# A nanobody against a NIPSNAP domain-containing protein

A leucine on a helix, directly beside a proline, marks the site where this nanobody (VHH) is modelled to sit. The target is a NIPSNAP domain-containing protein from Burkholderiaceae, possibly a single domain of it, and the site spans helical surface and a neighbouring strand. Every structure and binding outcome here comes from computation, with nothing measured.

Target sequence: MEHIFIELWKFKDSWKNAGVDVRTQYVENLLPALQGLLSAGIEIVAWGYNDPGMDRRADYDAFGVYRMPNRALFDEFQKAVAGSGWYDYFEHVNAGGTLVSPPDMLRQHIQLVMPGAAPGSGN

Starting binder: EVQLVESGGGLVQPGRSLTLSCAASGFTVSSAIMGWYRQAPGKQRELVAAIISRATWYADSVKGRFTISRDNAKNSIYLQMNSLRPEDTALYYCAALAAIRGRIRQYWGQGTQVTVSS

Co-folded model of the target and the binder:
């Protein structure tokens, strides 16, 4: 089942203060991992810088949006980011999951169907 | 229209050199992550080398023998392959990860054959 993955990241001082050689080496280490995920079917929907004038702006510098073909890749991407040392250089938050149709989303909001509620628990 | 056209493949003896070229159109190579992949018979396609800005990466099997480069004026990338071995025999593909009209896609060339045999 297709999953949408959204990430936001912010430059830490560790990245800002690393010098260009260190940053270059880190990017070199990311290239094979990125290509592996693309070969497995991840789609990069968008990368961008977070608009500084946006209303209700998240306090992050950049965003990435991805389409994952299945749960396994959705989970593997998170492991790959964590294992790459990314969090040593960037503050980072994630959002994502499977899609809900517009009619179902609105109906569920009206009925107050909470995310993660156990089905059939009614309790 | 995005096109990637590889050239420079051929049949060579072990220990010799080849230079592969990839001419790009429809985008600028400096605006993409560029790479060379290879696929040997019966094997999965594998990344051999990649370049973005000053960053380069090489597979362990080719480090020290292969060099990727970019010429922005010719809108091209190259793979210098030295000290070729029979295990380097493969179909070599140029690839680009580029944003075209707001869509980020991986683009592929047709491939150029490199055969290393005595």

Numbering runs sequentially along each chain and follows no antibody scheme. The binder's CDR2 loop lies along target residues Val20 to Pro32, its framework meets target Gln35, and CDR3 reaches target Leu38, Ile44 and Ala46. Each variant is made from, and compared with, the best design so far, called the template. All mutations are in the binder.

## The strand and the adjoining helix

Problem: How is predicted binding affected by I104L?

Solution: Negatively. Ile104 in CDR3 rests against target strand residues Ile44 and Ala46, while leucine keeps only the Ile44 contact. The two side chains are equal in size, so the position of the branch probably matters.

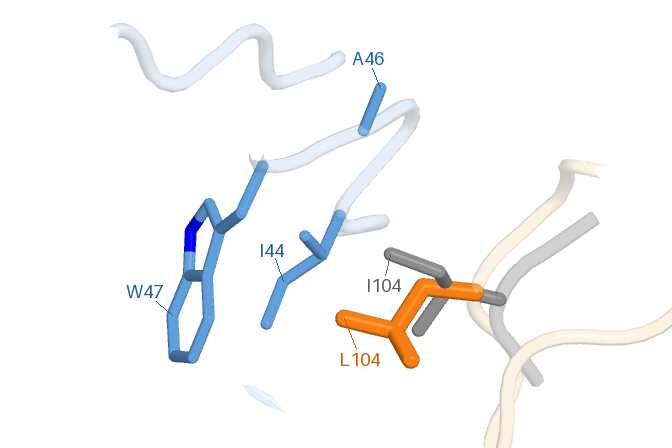
I104L beside target Ile44, Ala46 and Trp47, with the old side chain gray, the new one orange and target residues blue. Dashes in these pictures mark polar contacts in a single prediction; a bond that most other predictions lack is treated as absent in the text.

Problem: How does the variant with I33H and I104Q compare with the template in predicted affinity?

Solution: It falls far short. Ile33 in CDR1 grazes target Leu31, Leu34 and Gln35, and binder Ile104 covers the strand. The variant cannot be placed reliably on the target. Both mutations bring polar groups toward largely hydrophobic surface, but their effects cannot be separated.

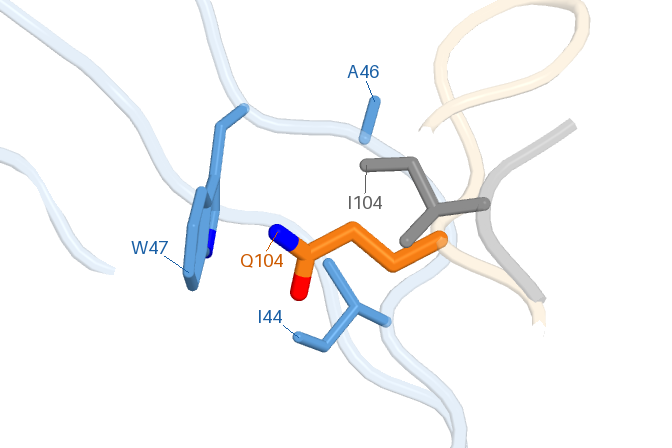
I104Q near target Ile44, Ala46 and Trp47, with the variant superimposed on the template's pose.

## CDR2 along the helix

Problem: What happens to predicted affinity when I52V is introduced?

Solution: It rises, and this variant becomes the template. Both isoleucine and valine lie against target Leu31. The hydrophobic contact survives the loss of a carbon, but the contacts do not explain the gain.

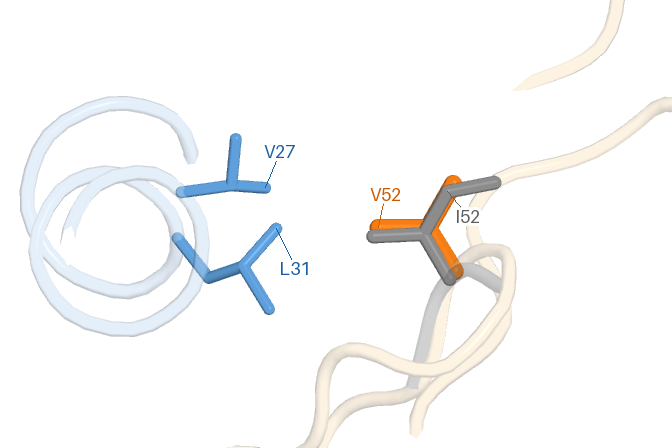
I52V beside target Val27 and Leu31.

Problem: Do S53W and T56I together damage the interface?

Solution: No, binding is predicted to benefit, and both are carried forward. Neither serine nor tryptophan at binder position 53 holds a consistent target contact in this comparison. Position 56 keeps its hydrogen bond to target Glu28, which uses the backbone and so needs no threonine hydroxyl. Neither mutation can be credited alone.

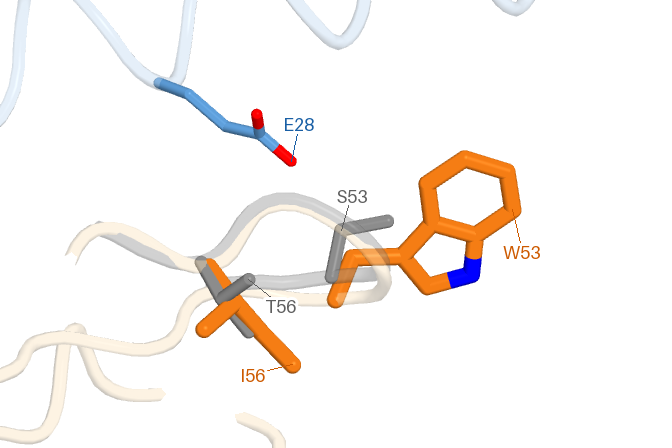
T56I and S53W, shown with target Glu28.

Problem: Does A55L reduce predicted binding?

Solution: Yes, greatly. Binder Ala55 nestles against target Val27 and Glu28. Leucine keeps those neighbours and also reaches target Thr24, yet the added contact does not pay off. A likely reading is that the loop sits too close to the helix for a bulky side chain.

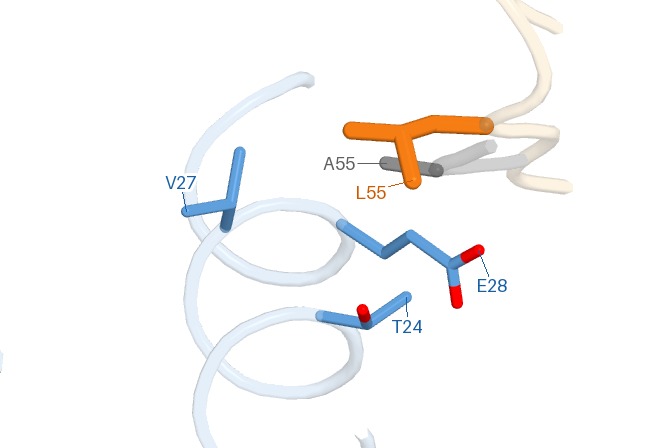
A55L beside target Thr24, Val27 and Glu28.

## The two ends of the site

Problem: How is predicted binding affected by R54L with I104P?

Solution: Very negatively. Binder Arg54 leans on target Val20 and forms a salt bridge with Asp21, whereas leucine only brushes target Val20, Thr24 and Glu28. Binder Pro104 retains target Ile44 and Ala46 and adds Val45. The lost charge pair, proline's constrained backbone or both could be responsible.

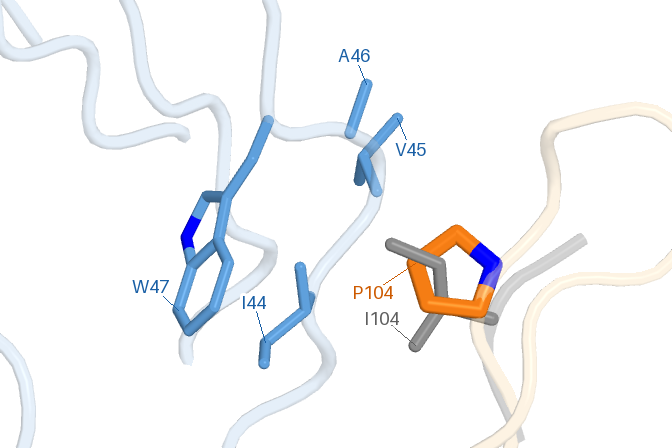
I104P beside target Ile44, Val45, Ala46 and Trp47.

Problem: How does the I104Y variant compare with the template in predicted affinity?

Solution: It falls well below it. Close packing with target Ile44 and Ala46 gives way to glancing contact with Glu43 and Ile44, suggesting that the ring fits this patch poorly. Binder Arg103 gains a salt bridge to target Glu43, but also approaches the like charge of target Arg67.

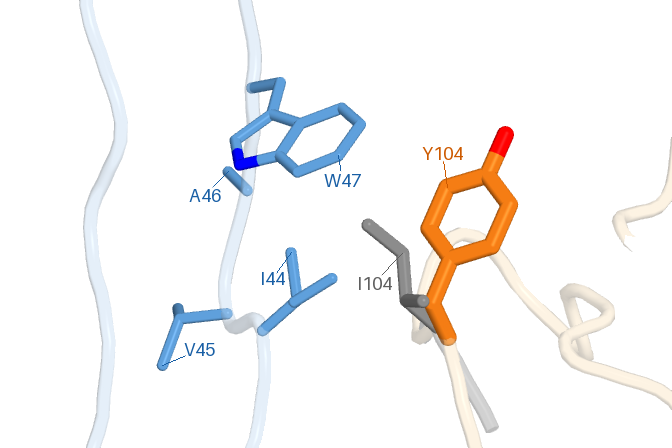
I104Y beside target Ile44, Val45, Ala46 and Trp47.

## The helical surface beneath CDR2

Problem: What happens to predicted affinity when A55G is introduced?

Solution: It falls sharply. Alanine touches target Val27 and Glu28, while the glycine variant finds no dependable binding position. Glycine removes a methyl group and loosens the backbone. Together with A55L, this suggests that the position needs a side chain, but a small one.

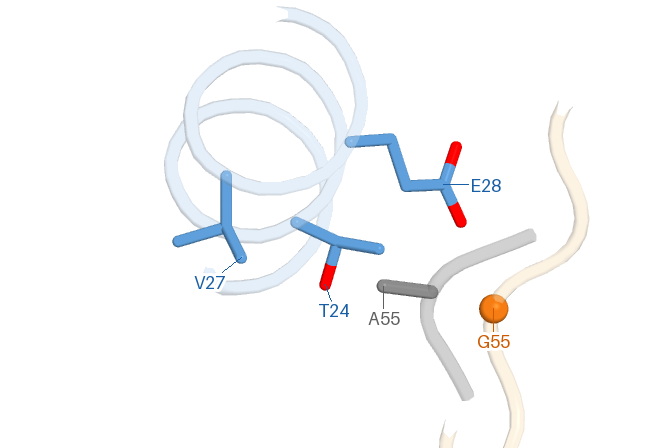
A55G, shown with target Thr24, Val27 and Glu28.

Problem: Does V52L damage the interface?

Solution: No, binding is expected to hold about level, and the template keeps valine. Leucine still meets target Leu31. Binder Ile33 gains packing against that same residue, and binder Leu47 against target Pro32, without a net benefit. Since leucine is as large as isoleucine, size alone cannot explain the I52V result.

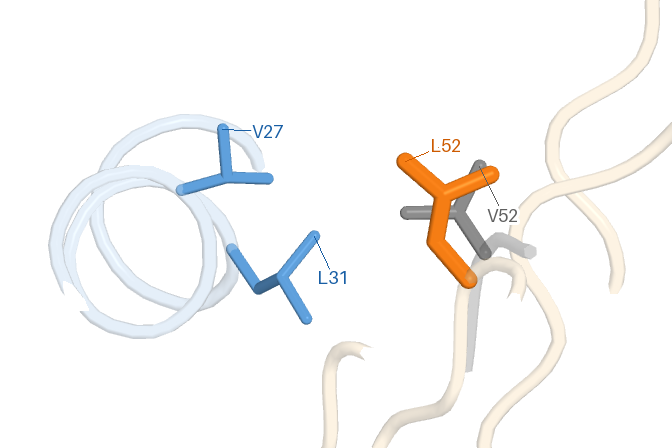
V52L beside target Val27 and Leu31.

Problem: Does R54N reduce predicted binding?

Solution: Yes, it does. Short, neutral asparagine gives up the salt bridge to target Asp21 and the packing against Val20, and merely skims Thr24 and Glu28. Arginine's reach and charge probably both suit this end of the site.

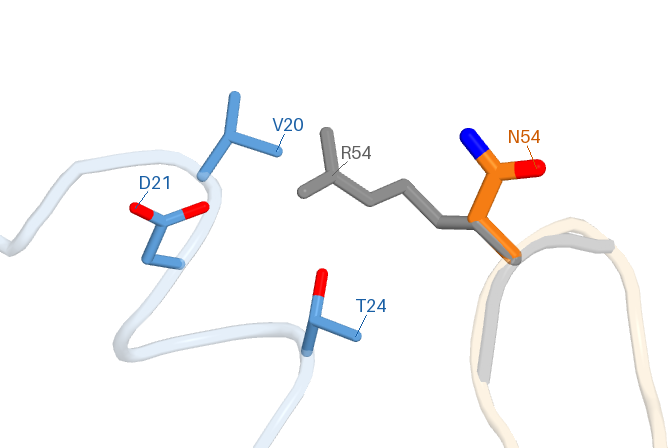
R54N near target Val20, Asp21 and Thr24.

Problem: How is predicted binding affected by R54G with I56T?

Solution: Negatively, by a wide margin. In the template, Arg54 engages target Val20 and Asp21, and Ile56 makes a backbone hydrogen bond to target Glu28. The variant's placement is too uncertain to assign contacts. Threonine supports that bond in earlier designs, so glycine is the likelier cause, though this pair cannot establish it.

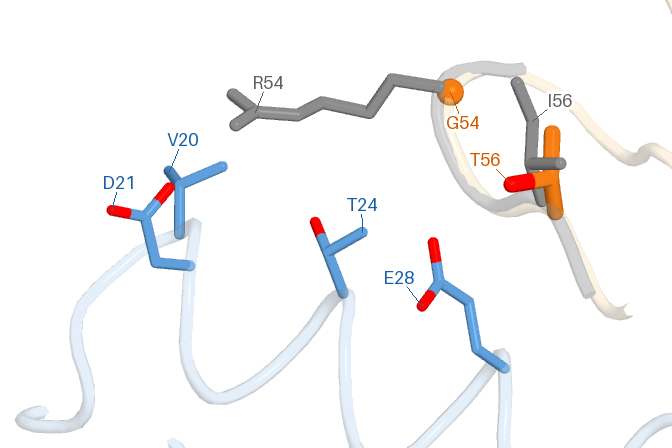
R54G and I56T, shown with target Val20, Asp21, Thr24 and Glu28.

## The middle of the interface and its margins

Problem: How does the A99L variant compare with the template in predicted affinity?

Solution: It outperforms the template and takes its place. Neither alanine nor leucine at this CDR3 position makes lasting contact with the target, and binder Ala55 loses its contact with target Val27. The contacts leave the gain unexplained, though an effect on loop shape is possible.

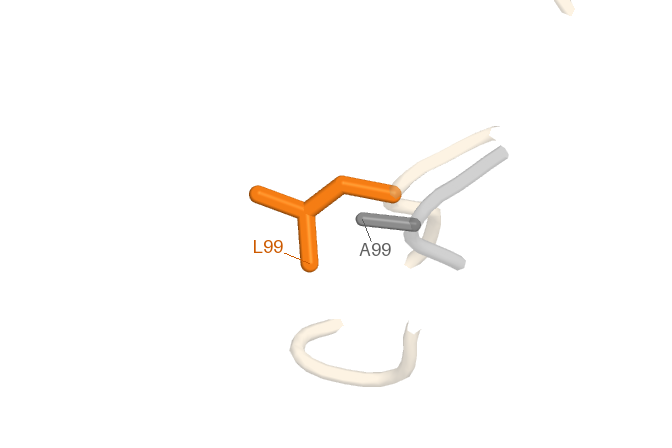
A99L, with no target residue near enough to be drawn.

Problem: What happens to predicted affinity when W57F is introduced?

Solution: It falls. Either ring at this CDR2 position covers target Leu31 and Pro32, but the neighbours shift. Binder Ala50 loses target Leu31, while binder Leu47 and Ala55 gain target Pro32 and Val27, respectively. Tryptophan's broader ring may seat the binder better on the helix.

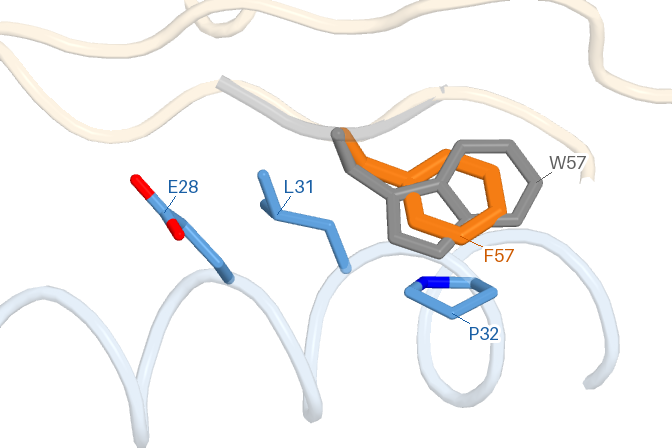
W57F beside target Glu28, Leu31 and Pro32.

Problem: Does V52Y damage the interface?

Solution: Yes, binding is predicted to suffer badly. Valine presses against target Leu31, but tyrosine finds no stable target contact, although binder Ile33 now packs against that leucine. A space that accepts aliphatic side chains seems unable to house a large ring with a polar tip.

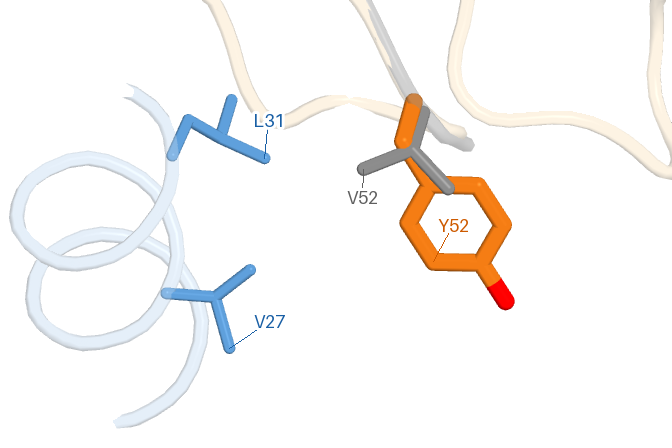
V52Y near target Val27 and Leu31.

Problem: Does Q106W reduce predicted binding?

Solution: Yes, severely. Gln106 in CDR3, hydrogen bonded to target Gln35 in the starting design, only grazes target Leu38 in this template. Tryptophan lies against both, so lost contacts do not explain the result. Its bulk may be hard to accommodate here.

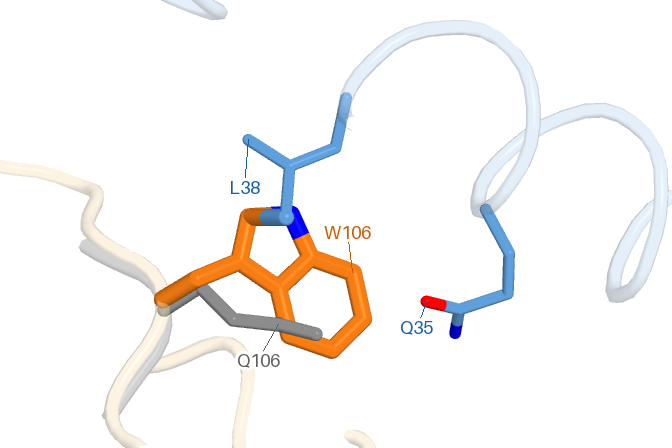
Q106W beside target Gln35 and Leu38.

Problem: How is predicted binding affected by L97A?

Solution: Very negatively. Leu97 in CDR3 fits against target Leu34 and Leu38, while alanine scarcely reaches Leu38, probably leaving a hydrophobic gap. The changes spread: binder Tyr37 trades packing against target Gln35 for a hydrogen bond to Ser39, and binder Trp53 and Arg54 both lose target Val20. New contacts from binder Leu47 to target Pro32 and binder Arg103 to target Glu43 do not compensate.

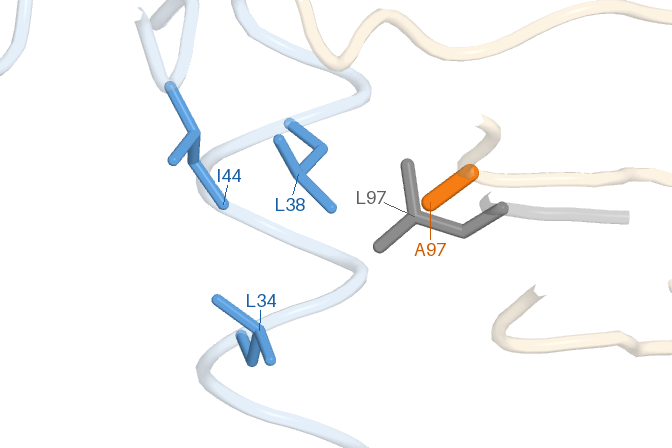
L97A near target Leu34, Leu38 and Ile44.

## The tip of CDR2

Problem: How does the W53L variant compare with the template in predicted affinity?

Solution: It falls short. Binder Trp53 has no consistent partner when first introduced, but in this template it rests on target Val20. Leucine loses that contact, so the large ring may supply useful reach.

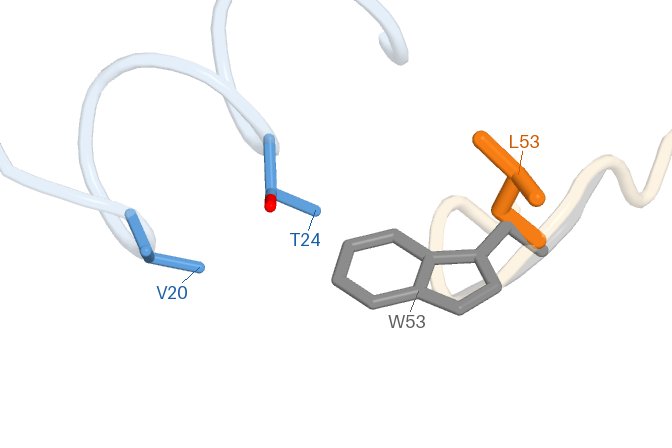
W53L near target Val20 and Thr24.

Problem: What happens to predicted affinity when R54G is introduced alone?

Solution: It drops steeply. Glycine loses the packing against target Val20 and the salt bridge to Asp21, leaving faint contact with Thr24 and Glu28. This mutation is therefore harmful without I56T. It costs more than asparagine does, perhaps because it also makes the loop more flexible.

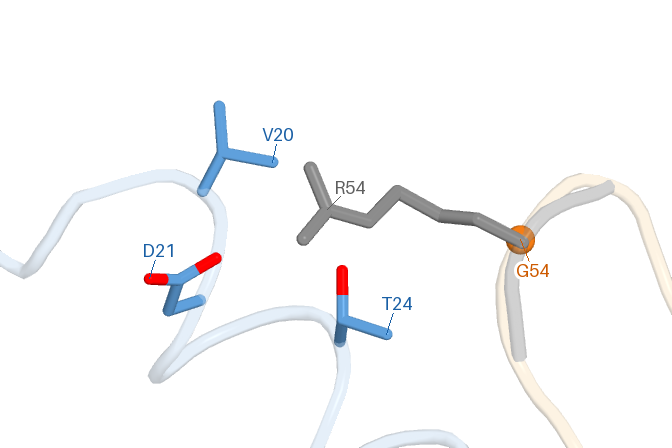
R54G near target Val20, Asp21 and Thr24.

## What this target wants from a binder

The best design overall carries I52V, S53W, T56I and A99L. Its predicted binding is far better than the starting binder's, and its interface is modelled with confidence.

Final binder: EVQLVESGGGLVQPGRSLTLSCAASGFTVSSAIMGWYRQAPGKQRELVAAIVWRAIWYADSVKGRFTISRDNAKNSIYLQMNSLRPEDTALYYCAALALIRGRIRQYWGQGTQVTVSS

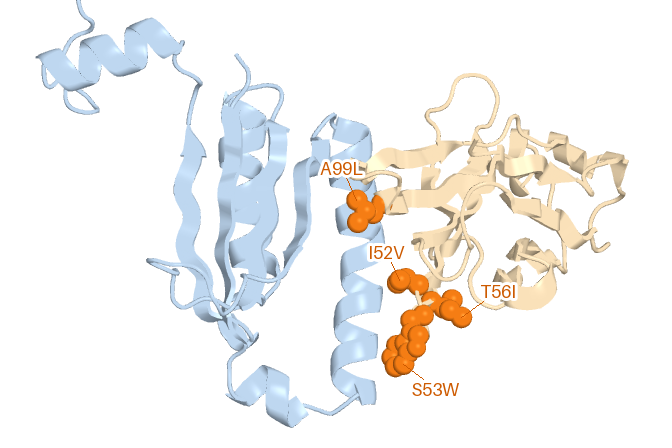
The whole final complex, with the target pale blue, the binder pale orange and side chains that differ from the start as orange spheres.

The predictions favor closely fitted hydrophobic side chains across the site. Around target Leu31 and Pro32, they prefer valine or leucine at binder position 52 and tryptophan at 57. Binder Leu97 covers target Leu34 and Leu38, and the beta-branched binder Ile104 suits target Ile44 and Ala46.

At the other end, they favor a long, positively charged Arg54 facing target Asp21, Trp53 beside target Val20, and a small Ala55 against target Glu28, next to the backbone hydrogen bond from binder position 56. Binder Leu99 helps without evident target contact, while the separate value of Ile56 remains untested.

The predictions argue against glycine at binder positions 54 and 55, against leucine at 55, and against trimming the side chains at 53, 54, 57 or 97. They also disfavor large aromatic rings at 52, 104 and 106. Touching more of this target does not by itself improve predicted binding, and the fit of each side chain appears to matter more.